Researcher: Which surface of the target does this binder cover?

Modeller: The target is an HTH araC/xylS-type domain-containing protein from Streptomyces, and the binder, a nanobody, covers a mostly helical face of it. That face mixes greasy and aromatic side chains with acidic ones, and has a basic patch to one side. Nearby loops and the target's tail complete the site.

Researcher: Here are the sequences, numbered sequentially along each chain rather than by an antibody scheme.
Target: MARPGGQSQFSARLTAKRADDSAVRRVMDAVTGDPAADHDLGSLARSAGLSTRHLGRLFRSRLGMTPGQYVEAVRTEAAQVLLEGSGHSIEEVARLAGFGSSETLRRVFQHRLGIAPTTYRARFRSTVTAPSPS
Starting nanobody: QVQLQESGGGLVQAGGSLRLSCAASGRTFSINRVGWFRQAPGKEREFVAAILLLTGITNYADSVKGRFTISRDNAKNTVYLQMNSLKPEDTAVYYCAAMVPGRDAGVFDYWGQGTQVTVSS

In silico complex, binder last:
């Protein structure tokens, strides 16, 4: 015997998935819109209307990473942009991108990109103006 | 290990449009950045555009600003270059390239084979 309400439960599951996808997108947009803001897990979960556990599960299932890893990745890309397009000191880049200190920026850059921020800046600028890369 | 394949090149009249595609395969989740470069006969390869895959932030060479748009579809592991208002000086082989963190000192370490774009007057 089929479950009572089979079609309505199917529709409820689709509605729940849409709400979850919207919550993830809102968190992603909040982080990318202001990478330097305080984005602790509790704050992100509250803004999404979710528990920290549920937000963590959604981020893993949708993005393959934790919310904290996402924040760090977005901050890393923000720092890349600043290094590429400005003369800001490494300390200023760290502050503007949300790392708090140049030491933290260096450590995260080494871990995520395998390169120091000053070296990244020099090599990016060399690559976009250089003749044929090998 | 990442492999890149360009497509969408061809012959087009000046003022026309083309869209190039760069399809990535392999360890695509590790790609931080994709860029487009071009090389005309007898000239040095030059930067055209690049995009950061997580945030979608873009850079363009001055010669293509306002005419070319780089975009990505991360679900398809594909980056596009929409080229509008094409000019004969845009004639070149176009290459896509990817940055994969931790590889070496260069920013773009993986390259496609290229696709020819020819703009006739």
């Amino acid at each position: 015997m089929a479950r009572p309400g089979g079609q309505s439960q199917f529709s409820a599951r689709l509605t729940a998935k849409r709400a979850d996808d919207s919550a993830v997108r809102r968190v992603m947009d909040a982080v990318t819109g202001d990478p330097a803001a305080d984005h602790d897990l509790g704050s992100l979960a509250r803004s999404a209307g979710l528990s920290t556990r549920h937000l963590g599960r959604l981020f893993r299932s949708r993005l393959g990473m934790t919310p904290g890893q996402y924040v760090e990745a977005v901050r890393t890309e923000a720092a890349q942009v600043l290094l590429e397009g400005s003369g800001h000191s490494i300390e200023e880049v760290a502050r503007l991108a949300g790392f708090g200190s140049s030491e933290t920026l260096r450590r995260v850059f080494q871990h995520r990109l395998g390169i120091a921020p000053t070296t990244y800046r020099a090599r990016f600028r060399s690559t976009v103006t250089a003749p044929s890369p090998s | 290990q990442v492999q890149l394949q360009e497509s969408g090149g061809g012959l087009v009249q000046a003022g026309g449009s083309l869209r190039l595609s760069c399809a990535a395969s392999g360890r695509t989740f590790s790609i931080n950045r994709v860029g487009w470069f071009r090389q005309a006969p007898g000239k040095e390869r030059e930067f055209v555009a690049a995009i950061l895959l997580l945030t979608g932030i873009t850079n363009y060479a001055d010669s293509v600003k306002g005419r070319f748009t780089i975009s990505r579809d991360n679900a398809k592991n594909t980056v596009y270059l929409q080229m509008n208002s094409l000019k004969p000086e845009d004639t070149a082989v176009y290459y896509c390239a990817a940055m994969v963190p931790g590889r070496d000192a260069g920013v773009f370490d993986y390259w496609g084979q290229g696709t020819q774009v020819t703009v006739s007057s």
The starting nanobody is our first baseline. What decides whether a mutant beats it?

Modeller: A computed score for the interface, taken from a predicted structure. Nothing here is measured in an assay, so both the contacts and the outcomes are predictions, and real binding remains unknown.

Researcher: Start in CDR2 with L54H. What does the leucine do?

Modeller: L54 rests against the target's Y70, A73 and E77, and its backbone hydrogen-bonds to E77. The histidine mutant comes out far behind in the prediction, so the baseline stays. The model no longer places the binder confidently, leaving no new contacts to read. Probably the more polar ring suits this largely greasy spot poorly.

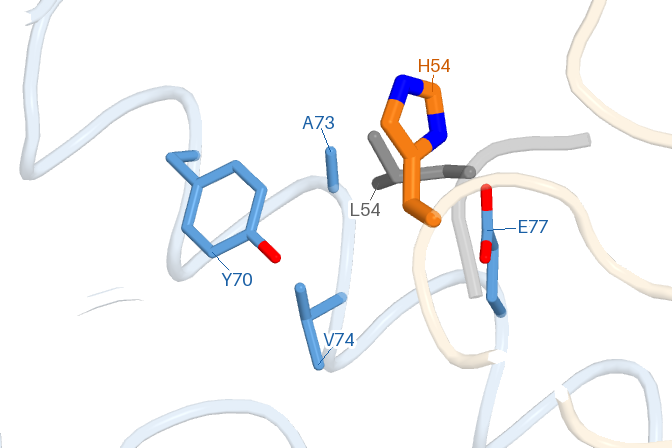
Close-up of L54H, with the old side chain gray, the new one orange and the target's Y70, A73, V74 and E77 blue. Each close-up shows one of several predicted models, with close polar atoms joined by dashes; the text follows the consensus of the predictions, so the two can differ.

Researcher: And L54A, which keeps the site apolar but shortens the side chain?

Modeller: The same leucine contacts with Y70, A73 and E77 are at stake. This mutant also falls far behind in the prediction, and the baseline is unchanged. Its pose is too uncertain to interpret. Alanine is apolar but small, so lost contact area is the likely cost.

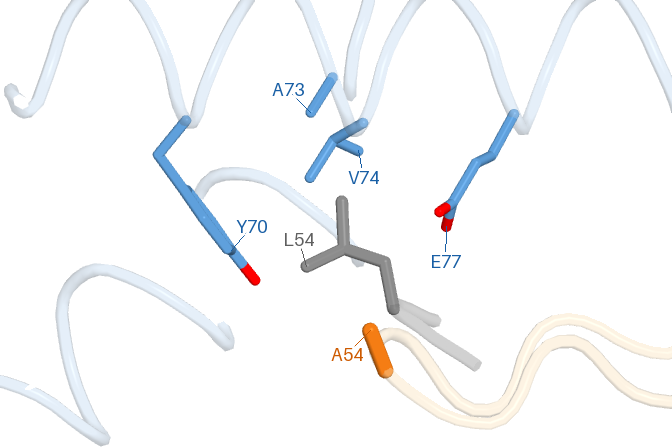
Close-up of L54A beside the target's Y70, A73, V74 and E77.

Researcher: What if L54G removes the side chain altogether?

Modeller: That takes away everything the leucine side chain lays against Y70, A73 and E77, though a glycine backbone could still hydrogen-bond. The mutant comes out far behind in the prediction, without a dependable placement, and the baseline holds. The missing apolar bulk is again the simplest inference.

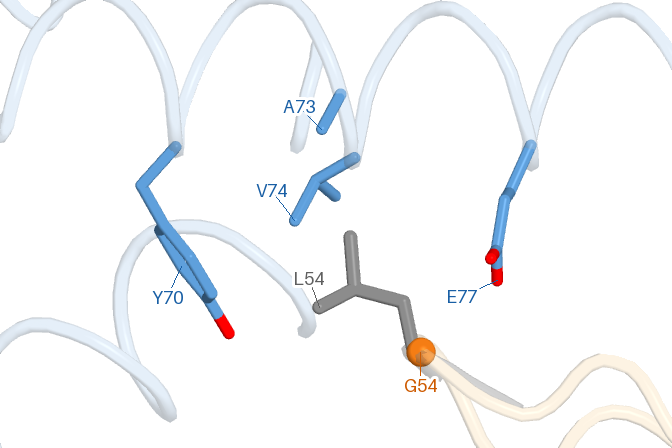
Close-up of L54G, laid onto the earlier design's pose, with the target's Y70, A73, V74 and E77.

Researcher: Move along to N59F, near the end of CDR2. What does the asparagine touch?

Modeller: Only the edge of the target's E84, and lightly. Even so, the phenylalanine mutant is predicted to land far behind, and we keep the baseline. The model gives no trustworthy view of the new ring. A large apolar group beside an acid may be unwelcome, but so slight a starting contact doesn't explain so large a drop.

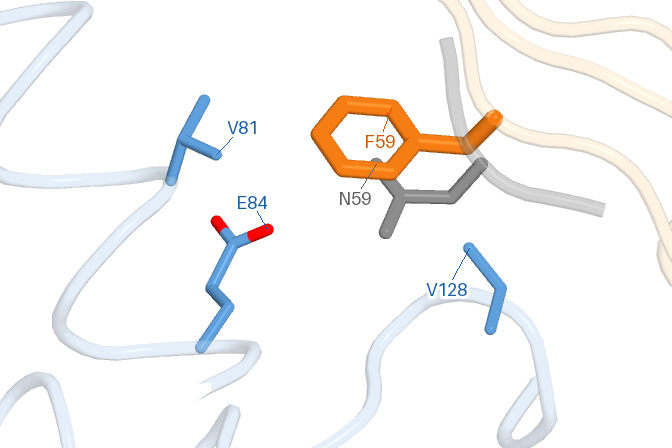
Close-up of N59F near the target's V81, E84 and V128.

Researcher: In CDR1, N32 hydrogen-bonds to the target's Q80. How does N32K fare?

Modeller: Far behind the baseline in the prediction, so asparagine remains. Where the lysine would settle is unclear. Lysine can hydrogen-bond too, but it is longer and positively charged, which probably makes it a poor stand-in for a compact, neutral amide facing Q80.

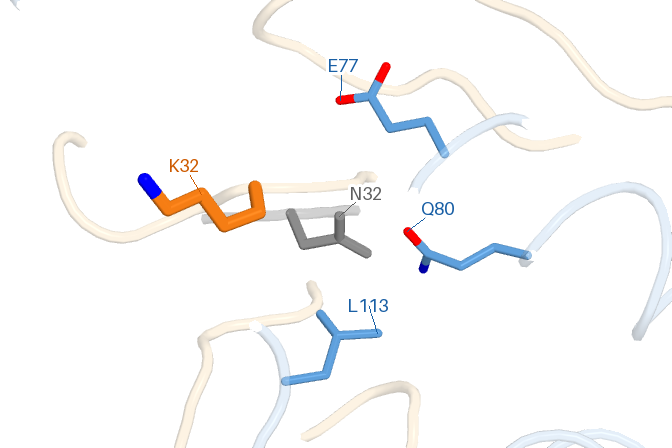
Close-up of N32K near the target's E77, Q80 and L113.

Researcher: Now CDR3, with A105D. The alanine's backbone hydrogen-bonds to the target's R123. Could an acid there matter?

Modeller: Opposite charges might suggest a benefit, yet this mutant comes out plainly behind in the prediction, and the baseline keeps alanine. The modelled pose isn't secure enough to show whether the aspartate meets R123. The contacts don't explain the loss.

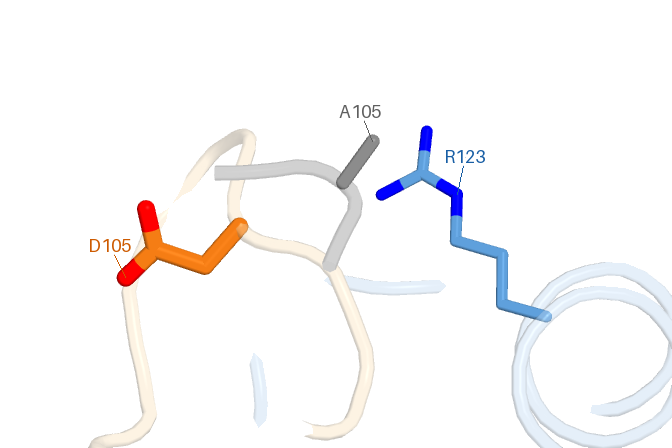
Close-up of A105D beside the target's R123.

Researcher: Back to CDR2 for T55N, one polar residue for another. What is the threonine's role?

Modeller: T55 sits against the target's V74 and E77, and hydrogen-bonds to E77 through both its backbone and its side chain. The asparagine mutant is far behind in the prediction, so T55 stays. No reliable new contacts emerge. Asparagine can also hydrogen-bond, but it lacks threonine's methyl group, which may matter next to V74.

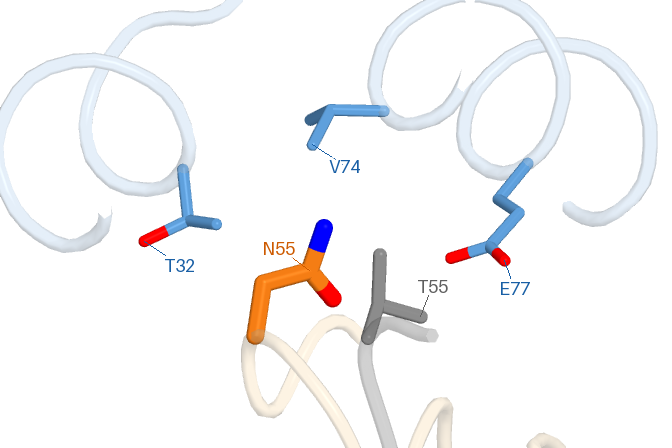
Close-up of T55N beside the target's T32, V74 and E77.

Researcher: Then L54N, again at the leucine that covers Y70, A73 and E77. Asparagine is closer to leucine in size than alanine is.

Modeller: Similar size doesn't rescue it: the mutant comes out far behind in the prediction and the baseline is retained. Its placement is unsettled as well. Here polarity is the likelier problem, since an amide replaces an apolar side chain.

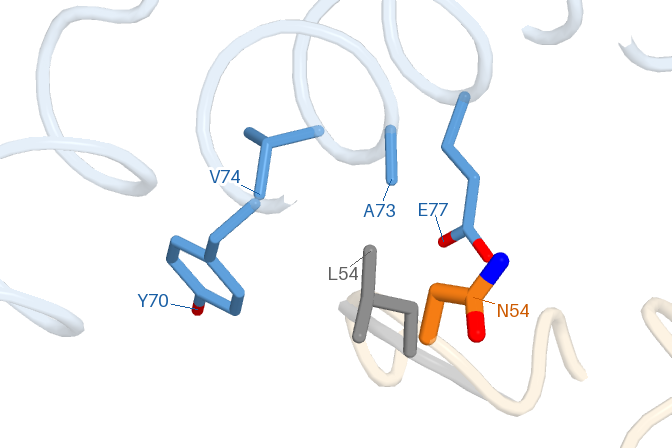
Close-up of L54N, laid onto the earlier design's pose, with the target's Y70, A73, V74 and E77.

Researcher: Try N32T, where the hydrogen bond to Q80 is again in question. Threonine is small, neutral and polar.

Modeller: It too ends up far behind in the prediction, and asparagine stays in the baseline. The model can't fix the mutant's pose with confidence. Threonine's hydroxyl can hydrogen-bond, but the side chain is shorter than asparagine's and has no amide, so it may not replace the link to Q80.

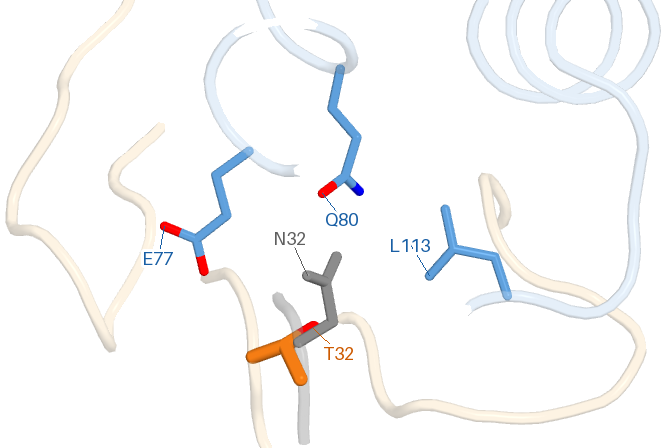
Close-up of N32T near the target's E77, Q80 and L113.

Researcher: M99S is next, in CDR3. What does the methionine cover?

Modeller: It lies against the target's L113 and Y120. The serine mutant drops far behind in the prediction, and the baseline keeps M99. With the pose in doubt, no replacement contacts can be named. A small polar side chain offers much less apolar surface to a leucine and a tyrosine, which is the probable reason.

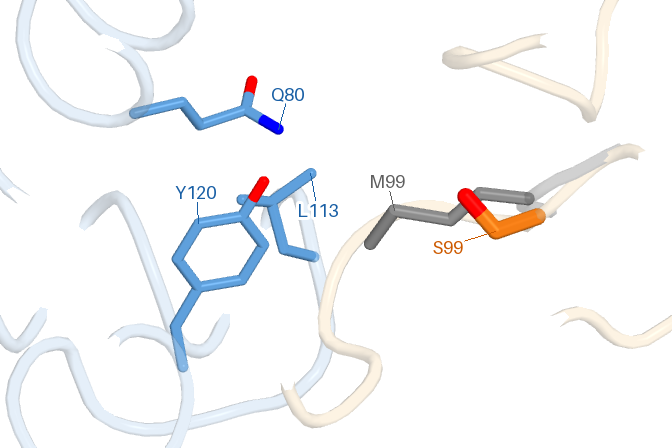
Close-up of M99S, laid onto the earlier design's pose, with the target's Q80, L113 and Y120.

Researcher: Also in CDR3, V107 nestles against the target's R123 and F124. What does V107E do?

Modeller: It comes out far behind in the prediction, so valine stays. The interface isn't confidently resolved, so any pairing between the glutamate and R123 is unconfirmed. A negative charge beside F124 is probably a poor trade for an apolar side chain.

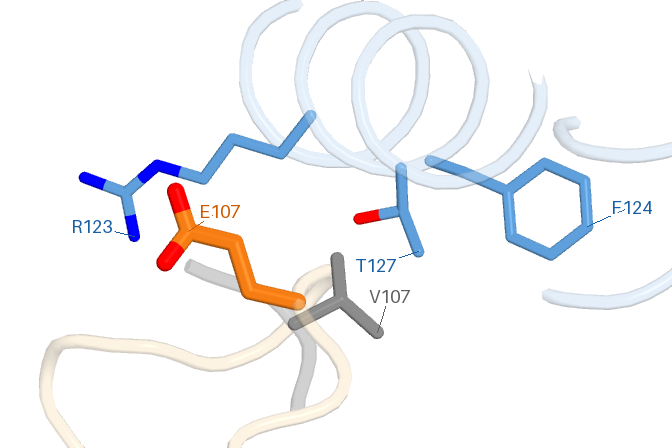
Close-up of V107E beside the target's R123, F124 and T127.

Researcher: In CDR1, R33 forms a salt bridge with the target's E84. What happens with R33A?

Modeller: The alanine mutant is predicted to fall far behind, and the baseline keeps its arginine. The model loses its firm placement of the binder. Alanine carries no charge, so it can't answer E84, and that loss is the likely cause.

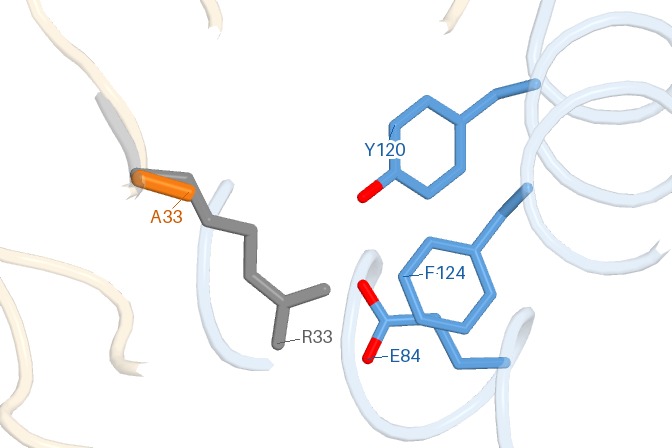
Close-up of R33A, laid onto the earlier design's pose, with the target's E84, Y120 and F124.

Researcher: Once more at N32, the partner of Q80: what about a large aromatic, N32W?

Modeller: The tryptophan mutant finishes far behind in the prediction, leaving asparagine in place. No new contact can be trusted here. Tryptophan is much bulkier and mostly apolar, so it probably fits poorly where a small amide meets Q80.

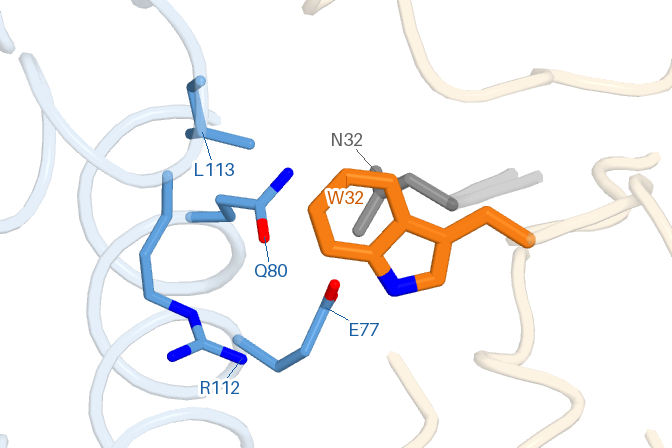
Close-up of N32W near the target's E77, Q80, R112 and L113.

Researcher: And L54Y? It brings a large aromatic ring to the spot by Y70, A73 and E77.

Modeller: This mutant is far behind as well in the prediction, and L54 remains. The ring's position can't be read confidently. Tyrosine has ample surface, but it is bulkier than leucine and carries a hydroxyl, and either could count against it.

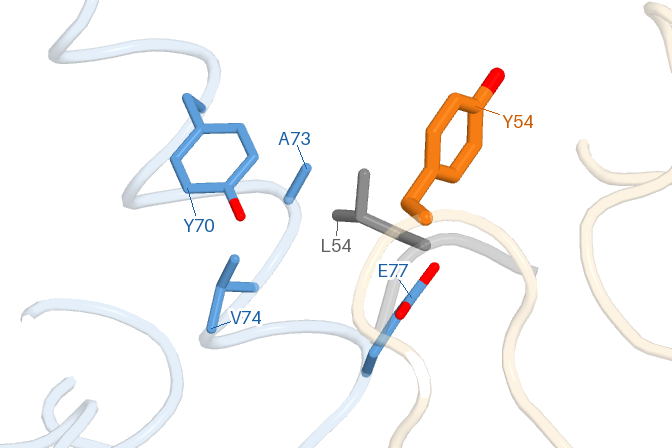
Close-up of L54Y beside the target's Y70, A73, V74 and E77.

Researcher: Return to position 105, where the backbone bonds to R123. What does A105Q do?

Modeller: It comes out ahead in the prediction, so Q105 joins the baseline. The backbone hydrogen bond to R123 persists, and no new contact is listed for the glutamine side chain. The contacts therefore don't explain the gain.

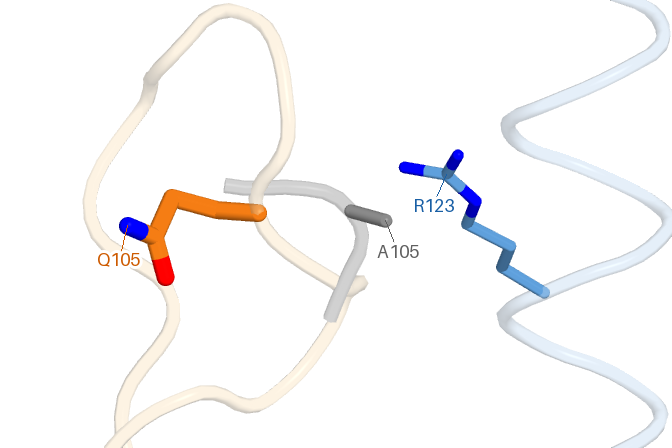
Close-up of A105Q beside the target's R123.

Researcher: On that updated baseline, consider L52G. L52 is a CDR2 leucine lying against the target's E77.

Modeller: This mutant comes out far ahead in the prediction, and G52 is carried forward with Q105. The glycine only grazes E77, but the surroundings change. R33 gains a salt bridge with E77, I57 reaches T32, and L54 trades A73 and E77 for M65. F47 loses its contact with V128. Perhaps removing an apolar side chain beside acidic E77 favors the arginine's charge pairing.

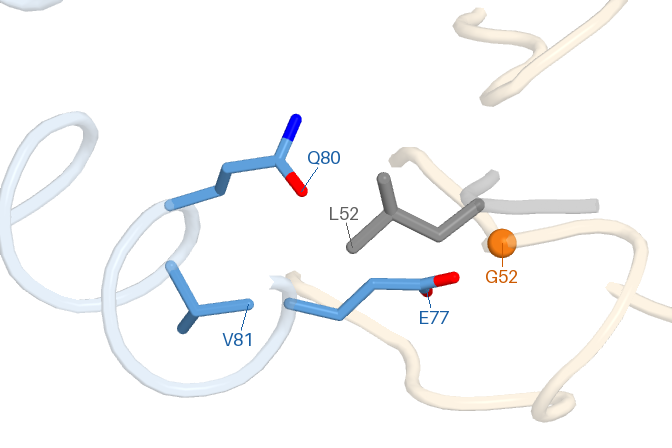
Close-up of L52G near the target's E77, Q80 and V81.

Researcher: With both substitutions in the baseline, what about G106P in CDR3? The glycine hardly meets the target's R123.

Modeller: The two are level in the prediction, so the baseline keeps G106. Proline also makes only marginal contact with R123, in keeping with the lack of change.

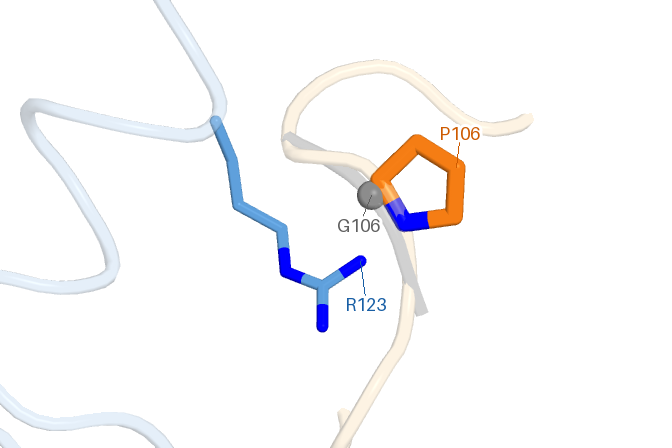
Close-up of G106P beside the target's R123.

Researcher: Which design is best overall, then?

Modeller: The starting nanobody with A105Q and L52G, which is far ahead of the start in the prediction and has a confidently modelled interface.
Final nanobody: QVQLQESGGGLVQAGGSLRLSCAASGRTFSINRVGWFRQAPGKEREFVAAIGLLTGITNYADSVKGRFTISRDNAKNTVYLQMNSLKPEDTAVYYCAAMVPGRDQGVFDYWGQGTQVTVSS

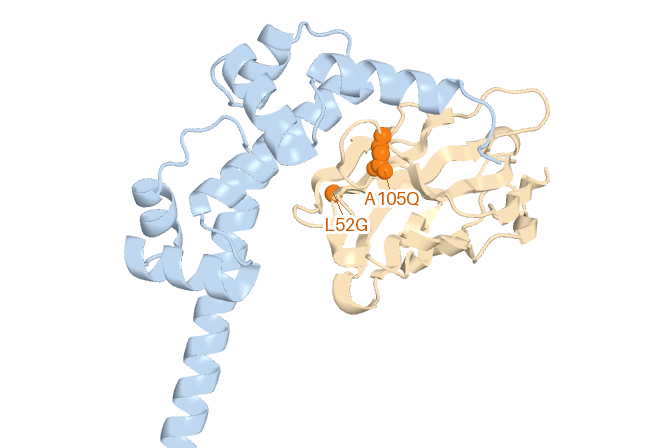
The whole final complex, with the target pale blue, the binder pale orange and the side chains that differ from the start as orange spheres.

Researcher: What does this target want from a binder?

Modeller: The predictions favor a positive charge at R33, facing the target's acidic E77 and E84. At 32 they favor asparagine, which bonds to Q80; lysine, threonine and tryptophan all fall behind. T55 should keep both its hydroxyl and its methyl, near E77 and V74.

Position 54 calls for leucine: smaller, polar and aromatic replacements all lose, and its modelled neighbor in the final design is M65. In CDR3, M99 provides apolar cover for L113 and Y120, while V107 does so for Y120, R123 and F124. Only serine was tried at 99 and only glutamate at 107, so other apolar choices remain open.

Glycine is favored over leucine at 52, and glutamine over alanine at 105, though the reason for the latter is unclear. Position 106 tolerates glycine or proline. The things to avoid are an acid at 105 or 107, phenylalanine at 59, and any trade of R33's charge for a small neutral side chain.